# Mutating a nanobody at the surface of an Acinetobacter lysozyme

A tyrosine, the first of an adjacent pair on a strand of an Acinetobacter lysozyme, lies among helices and loops rich in charged residues. This surface is the target for a 112-residue nanobody.

Target sequence, possibly one domain of the protein: MQNKTKLCVGAIGGILAVSIGGVQWTQEREGTVLKPYYDSGRVATVGTGTTVYPNGQKVKITDPPITKKQATEFLQYHMKGDSTVLNQSLKGVKLSQDEYDVYADFVYQYGRNTWLRSSMLRNLKQAKYVQACNSLLLYKYITKHGKKVDCSIATNKCSGVWKWQVKRNKKCLEAQ

Starting nanobody: EVQLVESGGGLVQAGGSLRLSCVASGIDISNDVMAWYRQPPGNERDWVATITSEGTYYADSVKGRFTVSRDNAKNTLYLQMNSLEPEDTATYYCWDKDDGIWGQGTLVTVSS

Predicted starting complex, target first:
């Protein structure tokens, strides 16, 4: 079995962006809704989790429906912006493409600021790749109705969030 | 175990009605963004309807014919489908945005 090749992040000849498969993986998790709606945090949302359009304007609940093509374009635009932050933060770090795609999916769900303060980033800068994969499991909380809820606890009834962190952890480890 | 399980699919004549159910376990769907999708044979998965704590939203192709609802006591999402057309033939999937979980699907076949 061949190991996944690690390449310099953000360098010529290395990894510069999430792969097509990585975009598809994020899109499958986020789903696609073609009409603006309010999410659980009462944020106006459309497409594949888009809350801000490429032009910088916030989604408004009164905005017209979008096409499936537009939803994908908005997702790709957002993830390209995320890659700028990922690449800068990971300067000098080598990753396989699958590792990069996992961390890009994390950034899309949890935000750039959470990534920049993350245990994963700290471990990666120390070349602790397995520890970085396992650090994903620390991010197991959501906010519901103003309360922080631990989704790894089955009785809190948000185990799907935990299941996705387990999926990210497994994909990350398999890429080693 | 975390699951969304769809049921209620089957064969129905054009003009008929069906009600699909999506029973959730391992998650609480009460205030989640939930949706129905459908995948026609040989085609991509298409968005059908969304329910949130703020309201319901429908694709233009089903607006006025389909109604999404949920029963929080039963932790179950529903899709009431009326005035069914052959073009509604698809596997219908339940989805929870907040937990990122898909069901396995239930097949609806609408005959002429």
């Amino acid at each position: 079995m061949q190991n996944k090749t690690k390449l310099c992040v953000g360098a010529i000849g290395g990894i510069l962006a999430v792969s097509i498969g990585g975009v598809q993986w994020t899109q499958e998790r986020e789903g696609t809704v073609l009409k603006p709606y309010y999410d659980s945090g009462r944020v106006a949302t459309v497409g594949t989790g888009t809350t801000v359009y490429p032009n910088g304007q916030k989604v408004k609940i009164t905005d017209p429906p979008i096409t499936k093509k537009q939803a994908t374009e908005f997702l790709q635009y957002h993830m390209k912006g995320d890659s700028t932050v990922l690449n800068q933060s990971l300067k000098g770090v080598k990753l396989s493409q699958d590792e990069y795609d996992v961390y890009a999916d994390f950034v899309y769900q949890y935000g750039r600021n959470t990534w920049l303060r993350s245990s994963m980033l700290r471990n990666l800068k120390q070349a602790k790749y397995v520890q970085a994969c396992n650090s994903l499991l620390l991010y197991k909380y959501i906010t519901k109705h103003g309360k922080k809820v631990d989704c790894s606890i089955a009785t809190n009834k948000c185990s799907g969030v935990w299941k996705w962190q387990v999926k990210r952890n497994k994909k990350c480890l398999e890429a080693q | 175990e975390v699951q969304l399980v769809e049921s209620g699919g089957g064969l129905v004549q054009a003009g008929g009605s069906l009600r699909l159910s999506c029973v959730a376990s391992g998650i609480d769907i009460s205030n989640d963004v939930m949706a129905w999708y459908r995948q026609p044979p040989g085609n991509e998965r298409d968005w059908v309807a969304t329910i949130t704590s703020e309201g319901t939203y429908y694709a233009d192709s089903v607006k006025g014919r389909f109604t999404v609802s949920r029963d929080n006591a039963k932790n179950t999402l529903y899709l009431q489908m009326n005035s069914l057309e052959p073009e509604d033939t698809a596997t219908y999937y339940c989805w929870d945005k907040d937990d990122g979980i898909w069901g396995q699907g239930t097949l609806v076949t609408v005959s002429s």

Both chains are numbered sequentially, without an antibody numbering scheme. All the structures and binding outcomes here are computed predictions, not measured results.

At the start, the target's Tyr37 is met by all three of the nanobody's binding loops, CDR1, CDR2 and CDR3. CDR1 and CDR3 also reach the target segment from Lys157 to Gly160, while the framework contacts target Thr32 to Lys35 and Lys68. Each step mutates the nanobody and compares the result with the baseline, the best design up to that point.

## Step 1: Asp99Gly

Asp99Gly, in CDR3, is favored by the calculation. The aspartate lies against target Cys158 and Gly160 and hydrogen-bonds to the backbone of Gly160. Glycine gives up the side-chain contacts but bonds to Gly160 through its own backbone, perhaps sparing the cost of drawing a charge out of water. Gly99 enters the baseline.

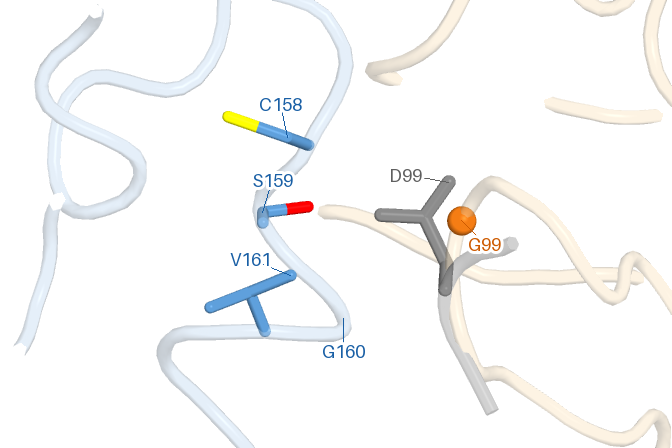
Asp99Gly beside target Cys158 to Val161, with the old side chain in gray, the new in orange and target residues in blue. Only one of the repeated predictions is pictured each time, with dashes for its possible hydrogen bonds; the description keeps to bonds found in a majority of the models.

## Step 2: Asn31Gly

Asn31Gly, in CDR1, leaves the prediction essentially unchanged. Both residues only graze target Ser40. Elsewhere, gains and losses may offset each other: the nanobody's Thr52 and Tyr57 gain hydrogen bonds to the backbone of target Tyr38, while its Val2, Val33 and Asp98 each lose an interaction. Asn31 stays.

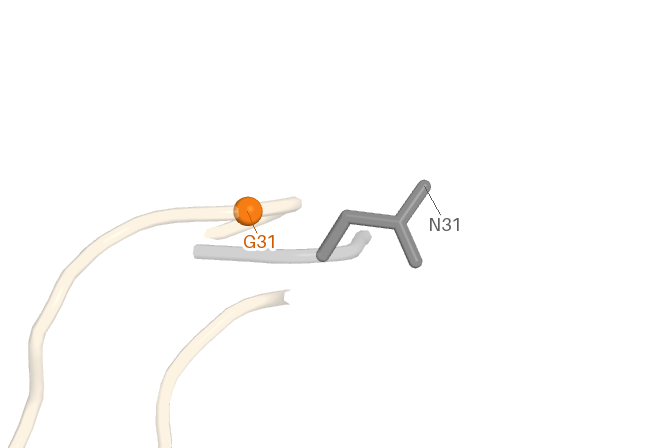
Asn31Gly, with no target residue near enough to be drawn.

## Step 3: Ile101Pro

With Ile101Pro, in CDR3, the modelled interface deteriorates sharply. Isoleucine makes only slight contact with target Gly160 and Lys163, yet the variant cannot be placed reliably on the target. Proline lacks an amide hydrogen and restricts backbone rotation, so it may distort the end of the loop. Ile101 is kept.

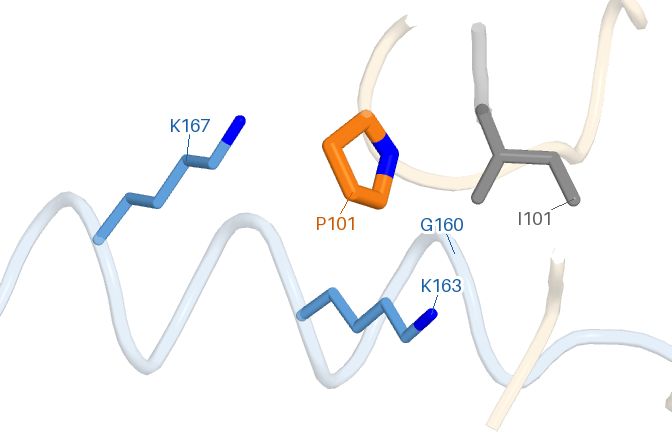
Ile101Pro laid onto the baseline pose, near target Gly160, Lys163 and Lys167.

## Step 4: Gly99Met

Gly99Met is strongly disfavored by the calculation. Glycine bonds backbone to backbone with target Gly160, whereas the methionine variant has no dependable binding geometry. A long side chain probably cannot fit where the chains approach so closely. The baseline keeps its glycine.

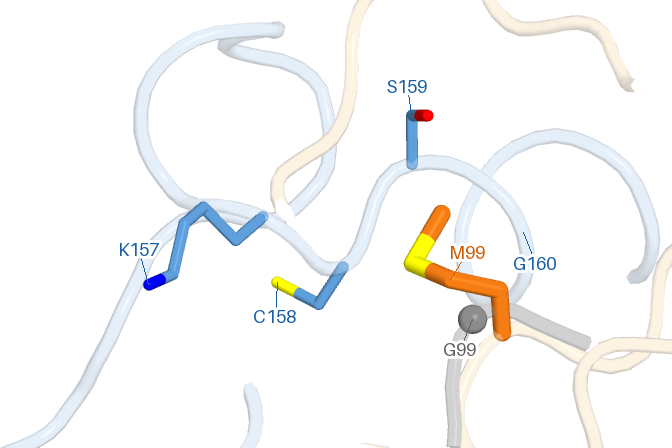
Gly99Met laid onto the baseline pose, beside target Lys157 to Gly160.

## Step 5: Gly26His

Gly26His, in CDR1, comes out level in the prediction. Glycine and histidine alike just brush target Ala154, suggesting a peripheral position with room for a ring but little for it to engage. The mutation is not carried forward.

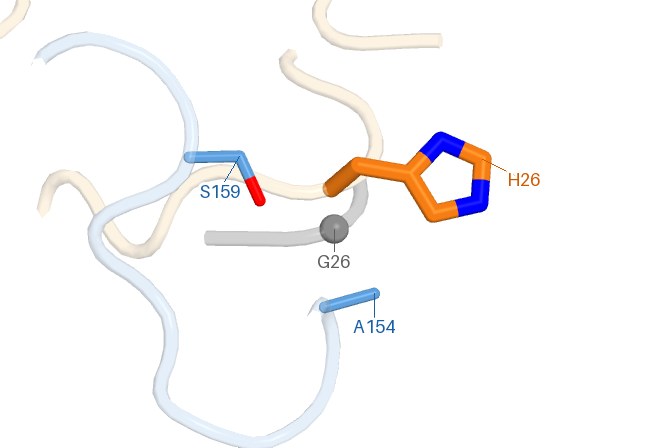
Gly26His near target Ala154 and Ser159.

## Step 6: Asp98Gln

The CDR3 variant Asp98Gln is predicted to bind worse. Aspartate hydrogen-bonds to target Ser40, while the longer, neutral glutamine rests on Cys158 instead. The nanobody's neighboring Lys97 also loses its salt bridge to target Glu30, and new backbone bonds from CDR1 to target Lys157 and Ser159 evidently do not compensate. Asp98, which may help orient its loop, is retained.

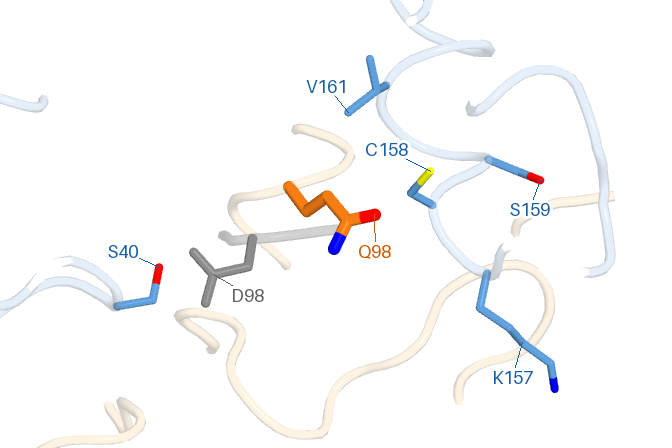
Asp98Gln among target Ser40, Lys157, Cys158, Ser159 and Val161.

## Step 7: Glu54Tyr

The modelled interface improves with Glu54Tyr, in CDR2. Glutamate touches target Tyr38 and forms a salt bridge with Arg42. Tyrosine sacrifices that bridge but spreads across Tyr38, Asp39, Ser40 and Arg42. The nanobody's Thr52 now settles against target Tyr38, and both Thr52 and Tyr57 hydrogen-bond to its backbone.

An exposed salt bridge competes with water and often contributes little, whereas an aromatic ring offers a broad face that suits both tyrosine and arginine. That likely explains the gain, and Tyr54 joins the baseline.

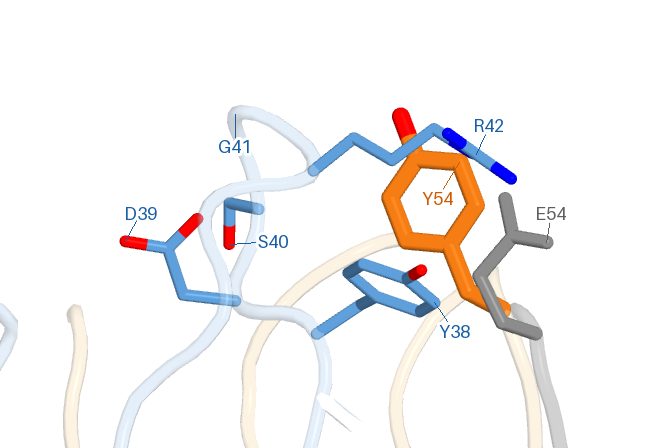
Glu54Tyr against target Tyr38 to Arg42.

## Step 8: Asp28Ala/Asp32Ile

The CDR1 pair Asp28Ala/Asp32Ile comes out far behind in the prediction. Asp28 bonds through its backbone to that of target Lys157, which alanine merely skims. Position 32 has only marginal contact with target Ser40 before and after, and the nanobody's Ile101 gains contact with target Gly160 and Lys163. These changes hardly explain so large a decline, and neither mutation can be singled out. Both are discarded.

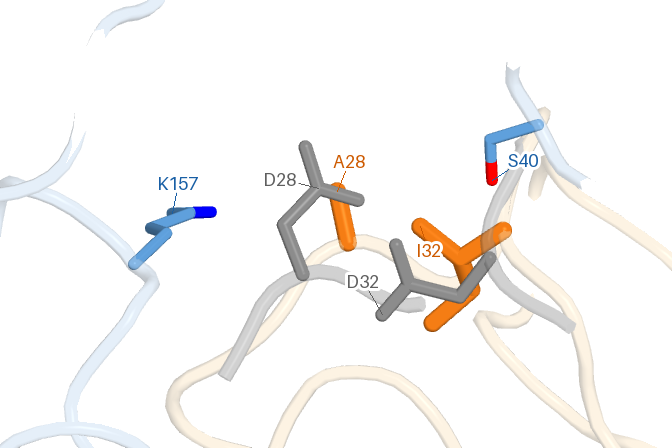
Asp28Ala/Asp32Ile with target Ser40 and Lys157.

## Step 9: Tyr54Lys

Tyr54Lys is predicted to bind much worse. Lysine still reaches target Tyr38 and Arg42, but it loses Asp39 and Ser40 and brings a positive charge close to the arginine. The nanobody's Thr52 also comes away from Tyr38. Repulsion probably compounds the loss of the ring, and Tyr54 remains.

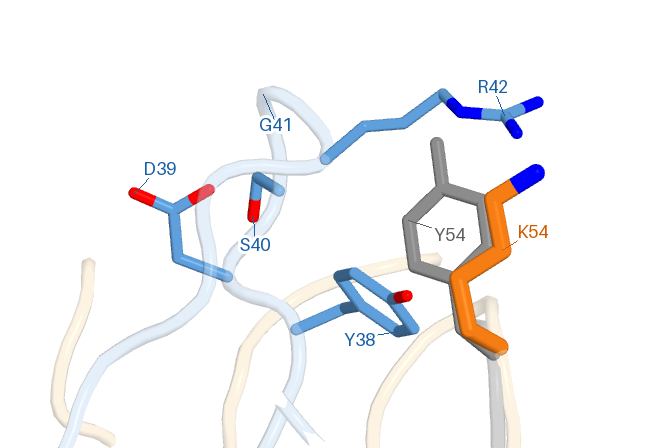
Tyr54Lys against target Tyr38 to Arg42.

## Step 10: Gly99Asn/Gly100Pro

Gly99Asn/Gly100Pro comes out ahead in the prediction. In the current baseline both CDR3 glycines touch the target only lightly, around Gly160. Asn99 nestles against target Cys158 and Gly160, hydrogen-bonds to the Gly160 backbone and pairs its own backbone with that of Val161. Pro100 leans on target Arg29.

Asparagine offers aspartate-like contacts without the charge, and proline may stiffen a flexible loop. Their contributions cannot be separated here, and both pass into the baseline.

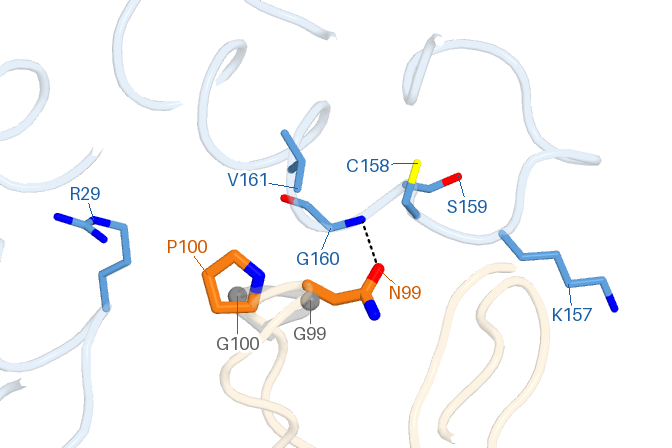
Gly99Asn/Gly100Pro with target Arg29 and Lys157 to Val161.

## Step 11: Asp28Gly

Asp28Gly makes little difference to predicted binding. The aspartate's close contact and backbone bond with target Lys157 dwindle to a light touch, and the nanobody's Asn99 loses its bond to target Val161. Neither bond appears indispensable. With no gain, the baseline keeps Asp28.

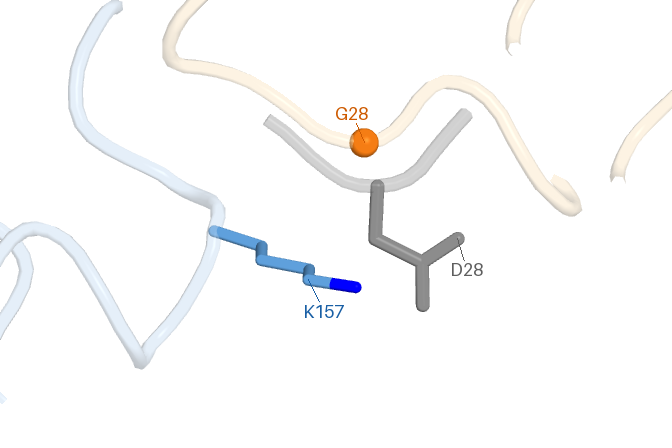
Asp28Gly beside target Lys157.

## Step 12: Asn99Lys

The calculation disfavors Asn99Lys. Asparagine engages target Cys158, Gly160 and Val161, but lysine finds no lasting contact, and the salt bridge from the nanobody's Lys97 to target Glu30 disappears. A long, charged side chain seems poorly matched to this snug position. Asn99 stays.

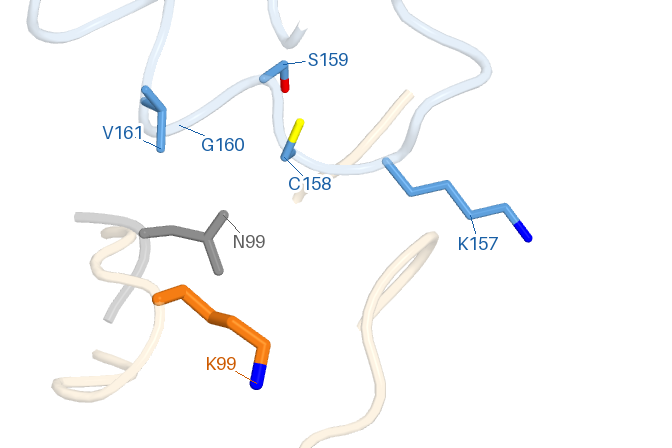
Asn99Lys beside target Lys157 to Val161.

## Step 13: Asp28Asn/Val33Leu

With Asp28Asn/Val33Leu, both in CDR1, the modelled interface deteriorates greatly. Asn28 still touches target Lys157 but lacks the backbone bond. Val33 spans target Tyr37 and Asp39, whereas leucine meets only Tyr37. The nanobody's Asn31 and Asp98 lose their hydrogen bonds to target Ser40 and its Thr52 leaves Tyr38, although its Tyr54 gains contacts with Asp39 and Ser40.

The larger leucine may shift the neighboring loops, but it is not tested alone. Neither mutation is kept.

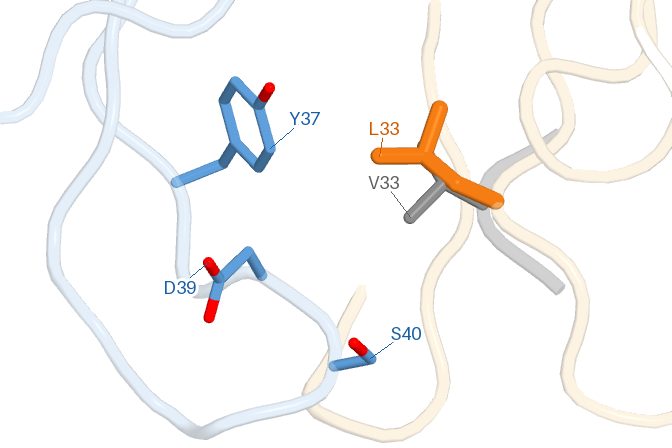
Val33Leu near target Tyr37, Asp39 and Ser40.

## Step 14: Tyr54Gly

Tyr54Gly falls far behind in the prediction. The ring's contacts with target Tyr38 and Arg42 vanish, and the nanobody's Thr52 loses both its contact and its hydrogen bond with Tyr38. New interactions between its Pro100 and target Trp164 do not make up the difference. Since glycine adds no charge, the result suggests that the tyrosine itself is valuable, and it is retained.

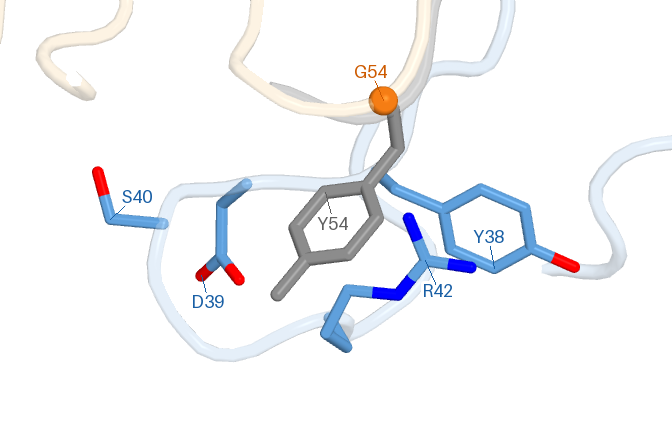
Tyr54Gly near target Tyr38, Asp39, Ser40 and Arg42.

## Step 15: Tyr58His

The calculation is indifferent to Tyr58His, in CDR2. Either residue hydrogen-bonds to target Lys35 through its backbone, which plausibly explains why exchanging the rings matters so little. The baseline is unchanged.

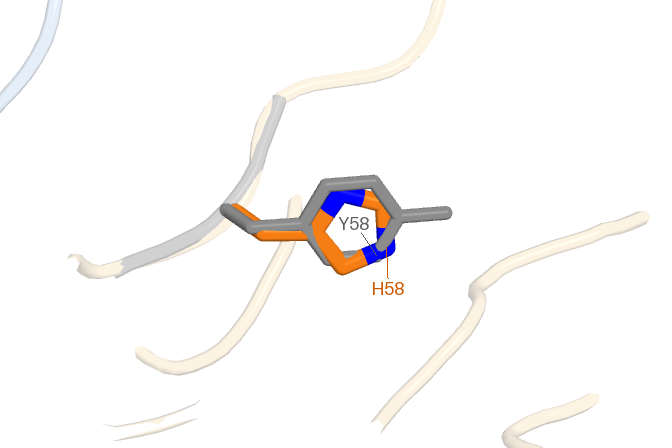
Tyr58His, with no target residue close enough to appear.

## Step 16: Asp28Phe

Asp28Phe is predicted to bind worse. Phenylalanine keeps the contact with target Lys157 and drops the backbone bond. Glycine loses that bond without penalty, so the likelier problem is a bulky hydrophobic ring in polar surroundings. Asp28 remains.

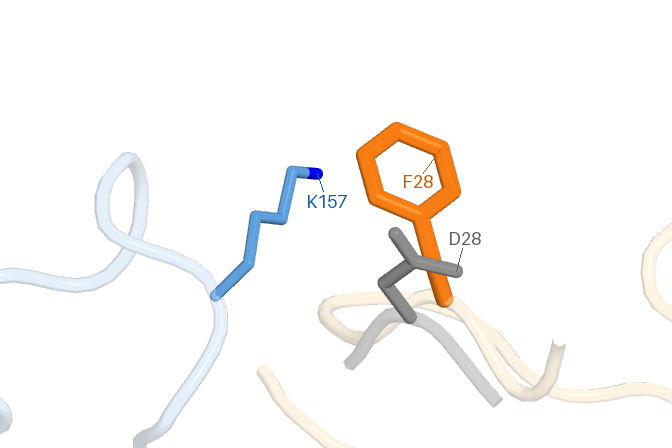
Asp28Phe beside target Lys157.

## Step 17: Asn99Leu

Asn99Leu comes out behind in the prediction. Leucine only grazes target Gln109 and Gly160, making none of asparagine's hydrogen bonds. The nanobody's Lys97 gains contact with target Tyr37 but loses its salt bridge to Glu30. Leucine is branched like asparagine, so the result suggests that polarity matters as well as size. The mutation is dropped.

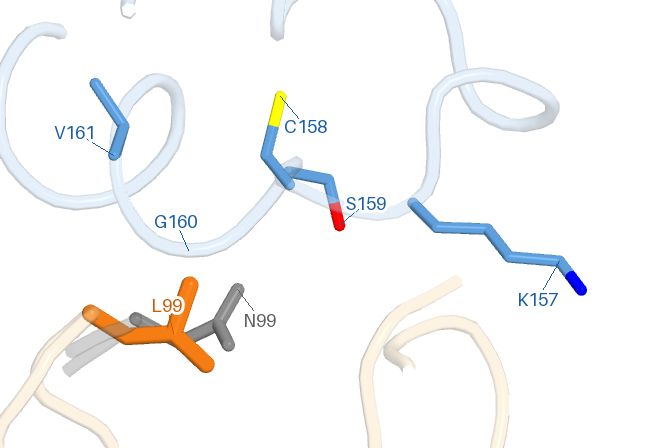
Asn99Leu beside target Lys157 to Val161.

## Step 18: Asn99His

Asn99His is disfavored by the calculation. Histidine keeps only faint contact with target Gly160 and Val161, and the nanobody's Lys97 again parts from target Glu30. Although the ring can form hydrogen bonds, it is probably too large to take the amide's place. Asn99 is kept.

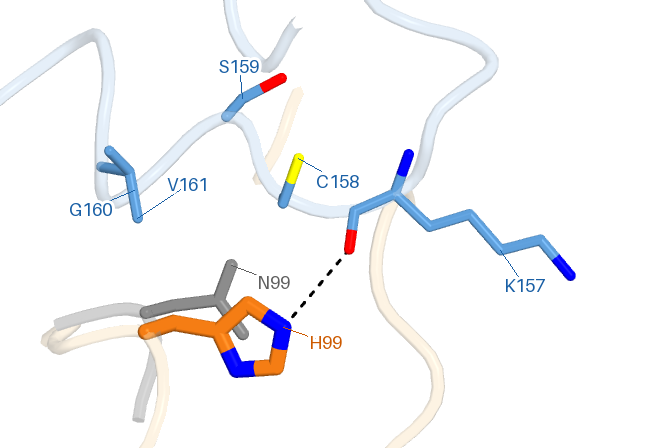
Asn99His beside target Lys157 to Val161.

## The resulting design

The best design overall is the baseline from step 10, which differs from the start by Glu54Tyr/Asp99Asn/Gly100Pro. It is predicted to bind far better than the starting nanobody, and its interface is modelled with confidence.

Final nanobody: EVQLVESGGGLVQAGGSLRLSCVASGIDISNDVMAWYRQPPGNERDWVATITSYGTYYADSVKGRFTVSRDNAKNTLYLQMNSLEPEDTATYYCWDKDNPIWGQGTLVTVSS

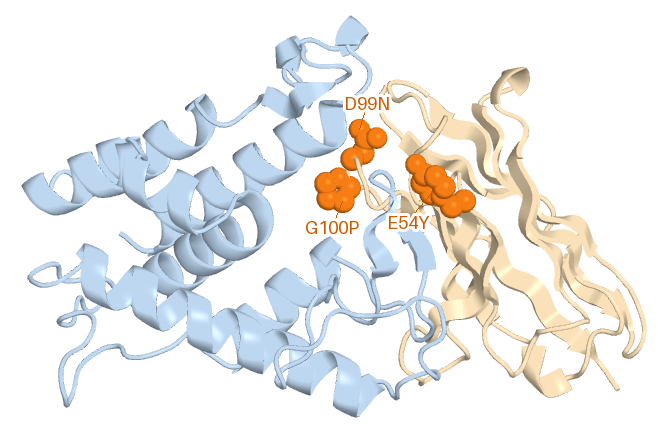
The whole final complex, with the target in pale blue, the nanobody in pale orange and the side chains that differ from the start as orange spheres.

## What this target asks of a binder

Over target Tyr38 and Arg42, the predictions favor a broad aromatic side chain, here tyrosine at nanobody position 54, with Thr52 and Tyr57 bonding to the adjacent target backbone. Glutamate does less well despite its salt bridge, and lysine or glycine does far worse than tyrosine.

Against target Cys158, Gly160 and Val161, they favor a compact, uncharged residue at nanobody position 99 that can hydrogen-bond to backbone. Glycine serves, and asparagine paired with Pro100 does best. Methionine, lysine, leucine and histidine are disfavored there, as is proline at position 101. The nanobody's Asp98 and Lys97, facing target Ser40 and Glu30, appear worth preserving, since loss of the Lys97 salt bridge repeatedly accompanies a poorer prediction.

The framework supplies further modelled contacts that these steps leave untested: the nanobody's Trp47 lies along target Val33 to Lys35, and its Glu44 and Asp46 pair with target Lys68. Nanobody positions 26, 31 and 58 tolerate the substitutions tried, and position 28 accepts glycine. The predictions advise against phenylalanine at 28 and against either CDR1 double mutation, favoring a loop that keeps Asp32 and holds the small, branched Val33 against target Tyr37 and Asp39.